User: The target is an RHS repeat domain-containing protein from an unclassified Mesorhizobium, possibly a single domain. How does this 63-residue minibinder sit on it?

Target: MRQTKRKSESIHGNVVSENRTISSIQYAAGYGYDLDKNLTQITYPSGLLVSYQRDAQGRVVGITSKLNVTASTVTLASGGQYLPFGSMNALAQGNGVQMTYSYDQDYRLTRIQAGAAQDLTIGYDAASHIASLTDGVTPSLTQTFQYDLVGRVTNGVGTYG

Starting design: MKDPRLSLFPDRIVLEFPDGRRLVIPIPPEMRDQNDQLILQGIFWFALRQEGIVPRLVVRRRR

Expert: The binder's third strand pairs through the backbones of Arg22 and Val24 with target Ser24 and Gln26. In the next loop, binder Glu30 forms a salt bridge with target Arg54. The binder's helix then lays Leu38, Ile39, Ile43, Phe44 and Phe46 across a largely hydrophobic surface, and its Glu51 meets the start of a target helix. All structures and outcomes here are computed, and none has been measured. Each variant is compared with the incumbent, the best design so far.

User: Would binder Ile39 to Pro with Glu51 to Gln make a stronger or weaker candidate?

Expert: Ile39 touches target Met88 and Tyr101, while Glu51 hydrogen-bonds to the target backbone from Ser10 to Gly13. Far weaker, the prediction says. No reliable bound arrangement emerges. Proline may disrupt the helix and glutamine removes a charge, but their effects cannot be separated.

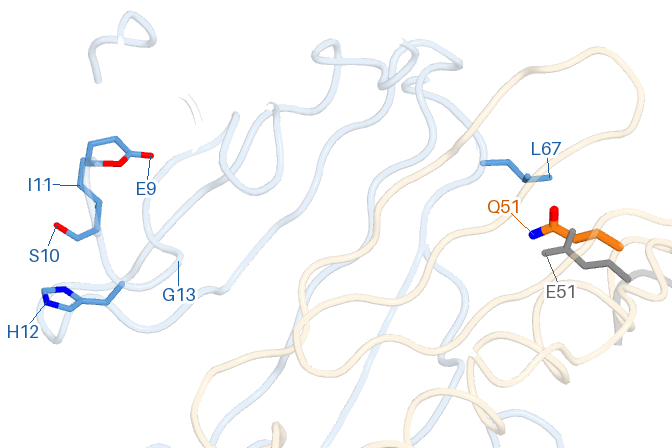
Binder Glu51 to Gln is shown near target Ser10, Ile11 and His12, with the old side chain gray, the new orange and target residues blue. In every panel, a dashed line is a polar contact in that particular model; only those that persist from model to model count as bonds in the text.

User: What is the effect of Leu23 to Ile with Met31 to Leu?

Expert: Strand residue Leu23 nestles among target Val15, Gln26, Tyr44 and Leu48, and loop residue Met31 touches target Val60. Negative, as modelled. Leu31 keeps its partner, but Ile23 retains only Tyr44, and binder Phe17 and Phe44 lose contact with the target helix. Branching nearer the backbone may fit poorly at position 23.

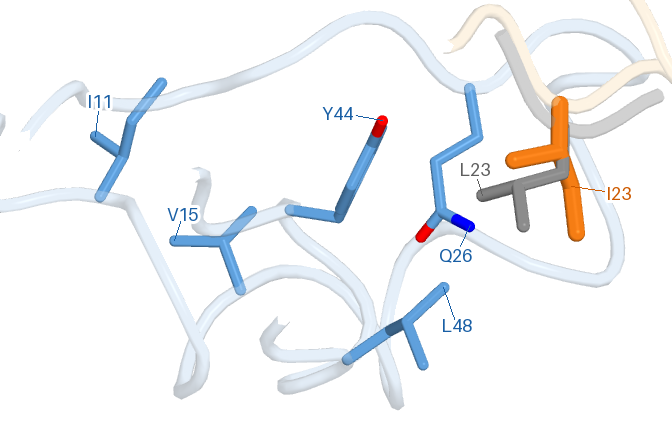
Binder Leu23 to Ile is shown with target Val15, Tyr44 and Leu48.

User: Should I expect Leu48 to Asn with Ile53 to Val to alter binding?

Expert: Helical Leu48 covers target Ile11 and His12, and Ile53, in the following loop, also touches His12. Expect it to become far worse. The binder cannot be placed with confidence. A polar residue and a smaller one plausibly strip away hydrophobic cover here.

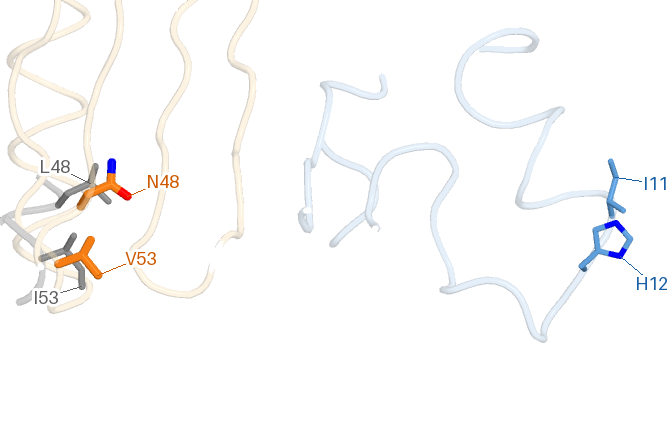
Binder Leu48 to Asn and Ile53 to Val appear beside target Ile11 and His12.

User: Estimate whether Glu30 to Lys with Leu48 to Phe improves, impairs or maintains binding.

Expert: Glu30 pairs with target Arg54, and Leu48 rests on target Ile11 and His12. It likely impairs binding, by prediction. Lys30 trades the salt bridge for a hydrogen bond to target Asn38, and Phe48 finds no lasting contact. Charge reversal and a poorly fitting ring could both contribute.

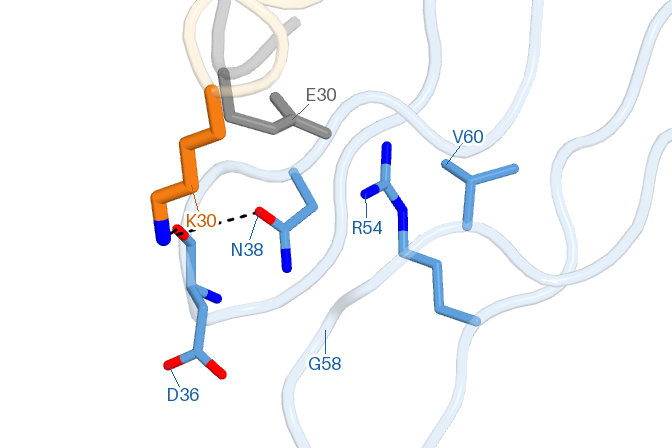
Binder Glu30 to Lys is shown with target Asn38 and Arg54.

User: Is Gln34 to Trp with Arg56 to Gln predicted to bind more poorly than the incumbent, as my colleague thinks?

Expert: Helical Gln34 touches target Ile130 and hydrogen-bonds to the backbone of target Ser128. Arg56, on the fourth strand, has no regular partner. No, predicted binding is comparable. Trp34 keeps Ile130 without the hydrogen bond, suggesting that bond is dispensable, and Gln56 touches target Thr159. Neither change is kept.

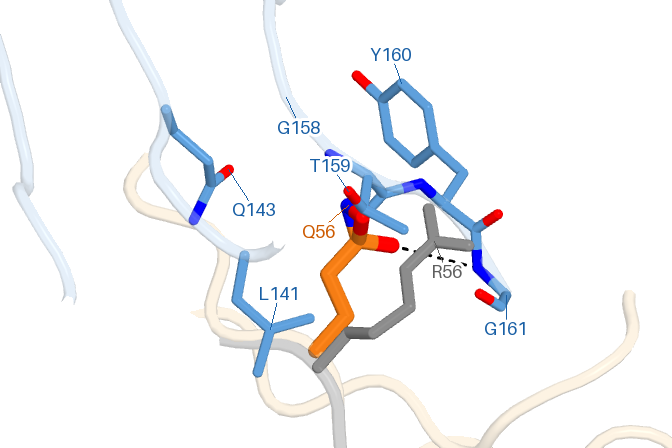
Binder Arg56 to Gln appears near target Leu141 and Thr159.

User: Does binding survive Gly42 to Ser with Arg62 to Asn?

Expert: Gly42, midway along the helix, grazes target Gln118, while Arg62 in the tail holds nothing consistently. Yes, and it is predicted to improve, so this becomes the incumbent. Ser42 hydrogen-bonds to target Tyr101 and touches Ile112, and Asn62 meets target Arg152. Serine may fill a small gap while supplying a polar partner, though either change could be responsible.

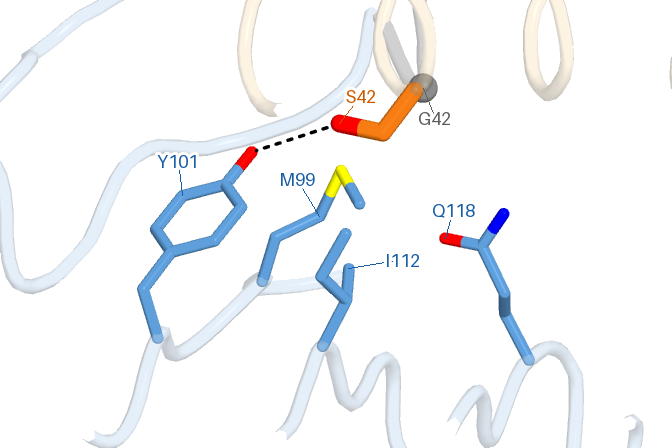
Binder Gly42 to Ser is shown with target Tyr101, Ile112 and Gln118.

User: Would Glu30 to Ile with Leu57 to Lys be a stronger or weaker candidate?

Expert: Glu30 has its bridge to target Arg54, and the backbone of strand residue Leu57 hydrogen-bonds to target Gln143. Much weaker, as computed. Lys57 preserves that bond, but Ile30 only touches target Asn38, and binder Phe44 loses target Ile63. The missing charge pair is a plausible cause, though it may not explain so large a drop.

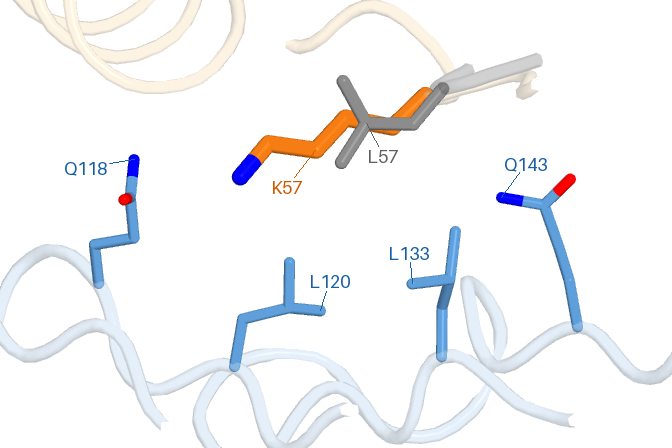
Binder Leu57 to Lys appears among target Leu120, Leu133 and Gln143.

User: What is the effect of Arg21 to Tyr with Glu51 to Asp?

Expert: Strand residue Arg21 touches target Asn19, and Glu51 hydrogen-bonds to target Ser10 and the backbone of Ile11 and His12. Neutral, in the prediction, so the incumbent stays. Tyr21 spreads over target Asn19, Arg20, Ser24 and Gln26, while Asp51 bonds to target Ser10, His12 and Gly13. The shorter acid apparently still caps the target helix.

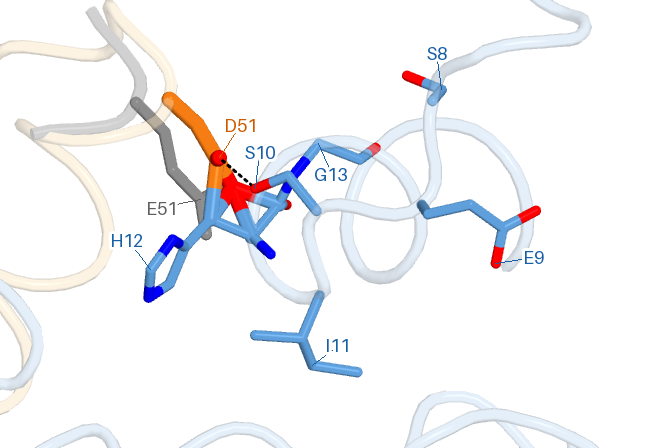
Binder Glu51 to Asp is shown with target Ser10, His12 and Gly13.

User: Should Phe17 to Trp with Arg21 to Ile leave binding intact or alter it?

Expert: Phe17, on the second strand, lies against target His12 and Val15, and Arg21 against target Asn19. The expected shift is for the worse. Trp17 keeps only Val15, and Ile21 merely skims the target. Both may fit this edge of the site less closely.

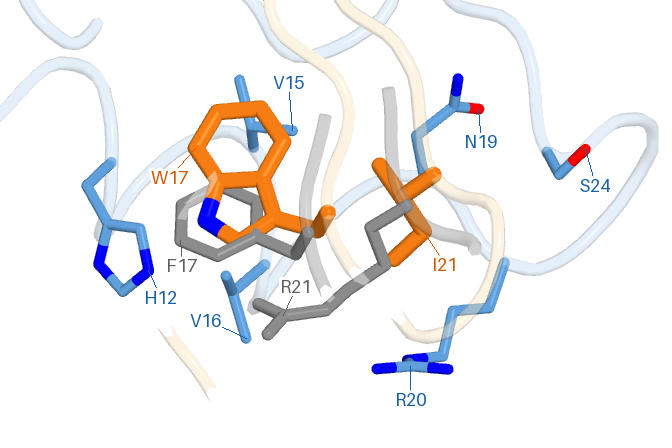
Binder Phe17 to Trp and Arg21 to Ile appear near target His12, Val15 and Asn19.

User: Does Arg22 to Tyr with Pro28 to Val improve, impair or maintain predicted binding?

Expert: Arg22 pairs with the target backbone at Ser24 and Gln26 and touches Ile25, while Pro28 meets target Tyr52. The estimate is that it impairs binding. Tyr22 keeps the same contacts, Val28 shifts to target Leu39, and binder Val58 gains target Tyr160. These contacts give no clear explanation, though proline may help shape the loop.

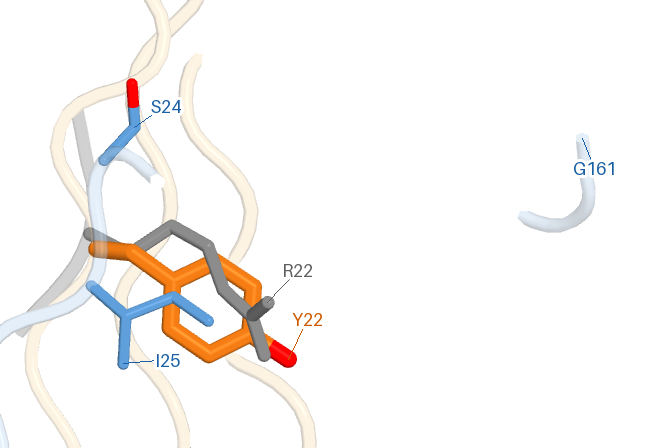
Binder Arg22 to Tyr is shown beside target Ser24 and Ile25.

User: Is Phe9 to Tyr with Asn35 to Ile expected to be a poorer binder, as my colleague thinks?

Expert: Phe9, on the first strand, has no persistent target contact. Helical Asn35 touches target Tyr103, Arg108 and Leu109 and hydrogen-bonds to the backbone of Tyr107 and Leu109. Yes, the prediction agrees with your colleague. Tyr9 remains unengaged, while Ile35 loses Tyr103 and cannot form those bonds, which probably help position the helix.

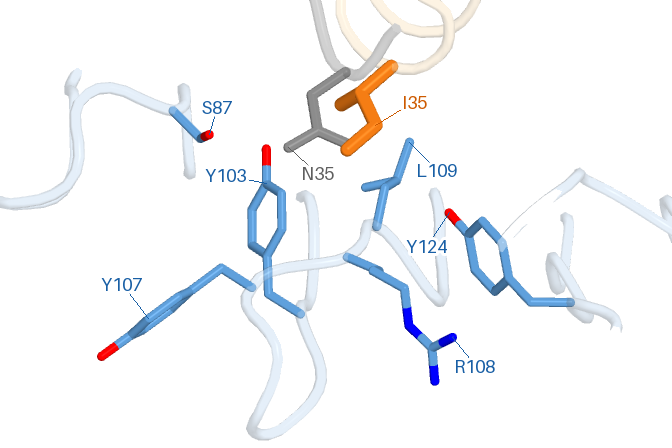
Binder Asn35 to Ile appears with target Tyr107, Arg108 and Leu109.

User: Does binding come through Leu38 to His with Ile39 to Glu intact?

Expert: Leu38 sits against target Leu109 and Ile130, and Ile39 against target Met88 and Tyr101. No, predicted binding weakens greatly. There is no trustworthy placement to inspect, but burying polar or charged groups on this hydrophobic patch is probably costly.

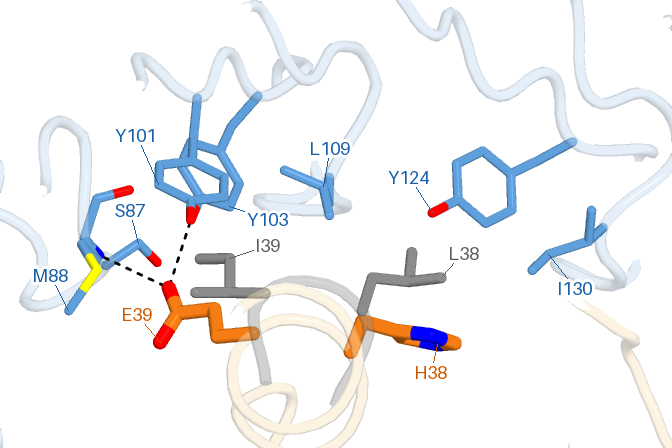
Binder Leu38 to His and Ile39 to Glu are shown with target Met88, Tyr101, Leu109 and Ile130.

User: Is Arg56 to Gln with Arg61 to Leu a stronger or weaker candidate?

Expert: Both arginines lack a stable target partner. Neither; it seems equivalent in the model, and is not carried forward. Gln56 has no partner this time, and Leu61 in the tail just brushes target Val153, so both positions appear peripheral.

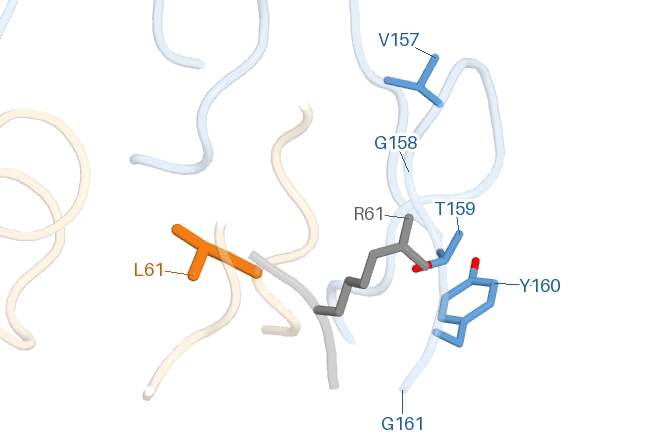
Binder Arg61 to Leu appears near target Val157, Thr159 and Tyr160.

User: What does Leu23 to Met with Phe46 to Leu do?

Expert: Leu23 contacts target Val15, Gln26, Tyr44 and Leu48, and helical Phe46 contacts target Gln93, Val97, Ala114, Ala117 and Gln118. The computed effect is positive, and both changes enter the incumbent. Met23 exchanges Gln26 for target Ile11, while Leu46 gives up Val97 and Ala117 for target Met99. Binder Ser42 also gains a hydrogen bond to target Gln118. Flexible methionine may reach farther and the smaller leucine may let the helix settle, but neither is tested alone.

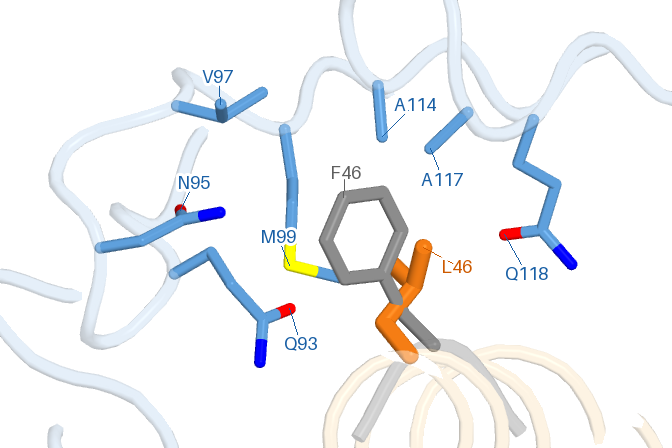
Binder Phe46 to Leu is shown with target Gln93, Met99 and Ala114.

User: Should I expect Ile39 to Tyr with Val58 to Ala to leave binding as it is?

Expert: Ile39 rests on target Met88 and Tyr101, and strand residue Val58 grazes target Thr159. Expect it to worsen. Tyr39 keeps its partners, adds target Leu109, and hydrogen-bonds to target Tyr103 and the Met88 backbone. Ala58 skims target Phe145, and binder Leu57 loses its backbone bond to target Gln143. The bulky ring or the trimmed strand may shift the binder enough to outweigh the added contacts.

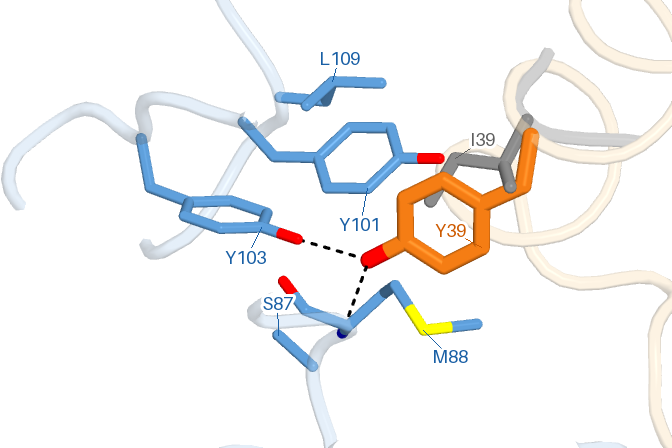
Binder Ile39 to Tyr appears among target Met88, Tyr101 and Tyr103.

User: Estimate whether Gly20 to Val with Glu30 to Arg helps, harms or maintains binding.

Expert: Gly20, on the third strand, lightly touches target Ser24, and Glu30 pairs with target Arg54. It likely harms binding, as modelled. Val20 stays marginal, and Arg30 only brushes target Asn38, Gln57 and Gly58. As with lysine and isoleucine, losing the salt bridge is a likely reason.

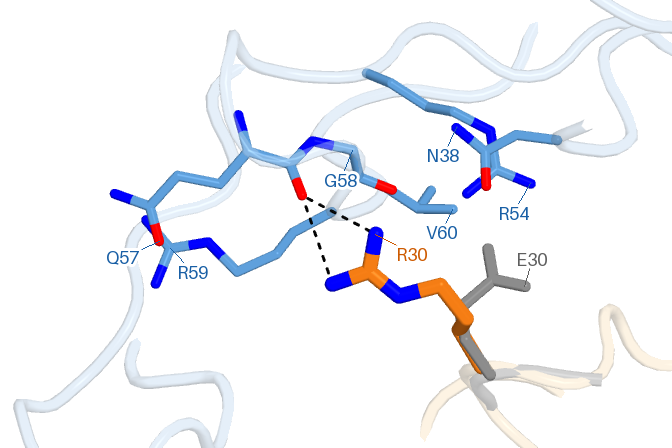
Binder Glu30 to Arg is shown with target Asn38, Arg54 and Gln57.

User: Is Glu30 to Asp with Phe44 to Tyr predicted to bind more poorly, as my colleague thinks?

Expert: Glu30 bridges to target Arg54, and helical Phe44 lies among target Ile11, Val50, Ile63 and Leu76. No, it is predicted to bind more strongly, and becomes the incumbent. Asp30 preserves the bridge, and binder Pro28 gains target Leu39. Tyr44 keeps Ile11 and Leu76 and hydrogen-bonds to target Tyr52. That bond, the shorter acid or both may account for the gain.

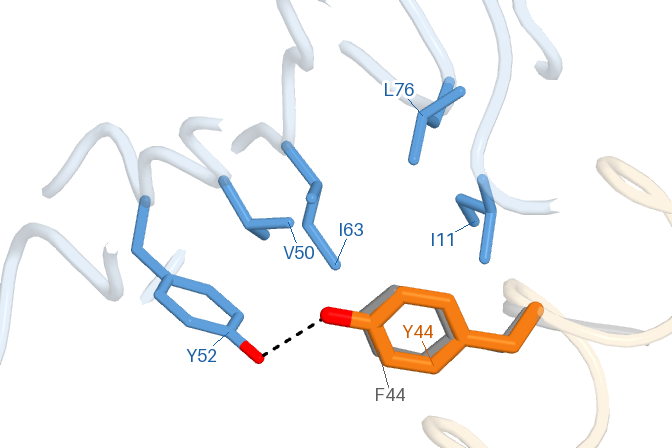
Binder Phe44 to Tyr appears with target Ile11, Tyr52 and Leu76.

User: Does binding survive Arg56 to Ala with Arg63 to Gln?

Expert: In this incumbent Arg56 touches target Leu141, while terminal Arg63 has no regular partner. Yes, predicted binding is about the same, and the incumbent stays. Neither new residue engages the target steadily, suggesting that the Leu141 contact contributes little.

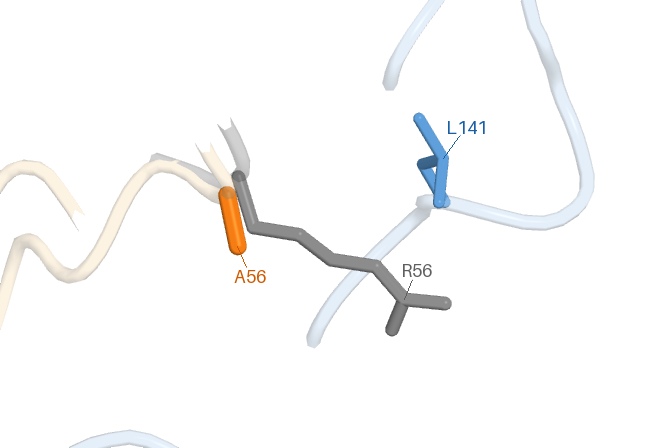
Binder Arg56 to Ala is shown beside target Leu141.

User: Which design is best overall?

Expert: It carries Gly42 to Ser, Arg62 to Asn, Leu23 to Met, Phe46 to Leu, Glu30 to Asp and Phe44 to Tyr. It is predicted to be far better than the start, with a confidently modelled interface.

Final design: MKDPRLSLFPDRIVLEFPDGRRMVIPIPPDMRDQNDQLILQSIYWLALRQEGIVPRLVVRRNR

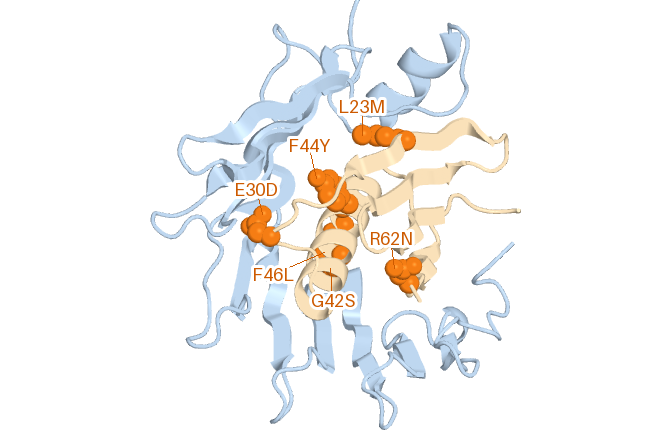
The whole final complex shows the target in pale blue and the binder in pale orange, with side chains that differ from the start as orange spheres.

User: What does this target want from a binder?

Expert: The predictions favor a paired strand at binder positions 22 to 24 and a helix with a hydrophobic face, including Leu38, Ile39, Ile43 and Leu48. Because changes come in pairs, individual preferences are inferences. The favored design has a flexible hydrophobic methionine at 23, leucine at 46, a small hydroxyl at 42, and tyrosine at 44 reaching target Tyr52.

Around that core, the predictions favor an acid at binder position 30 facing target Arg54, asparagine at 35 bonding to the target backbone, and either acid at 51 capping the target helix. Binder Phe17 and Pro28 seem worth keeping, while positions 56, 61 and 63 appear tolerant. The predictions argue against removing the acid at 30, putting proline or strongly polar residues in the helix's hydrophobic positions, using isoleucine at 23, or placing aromatic rings at 39 or 48.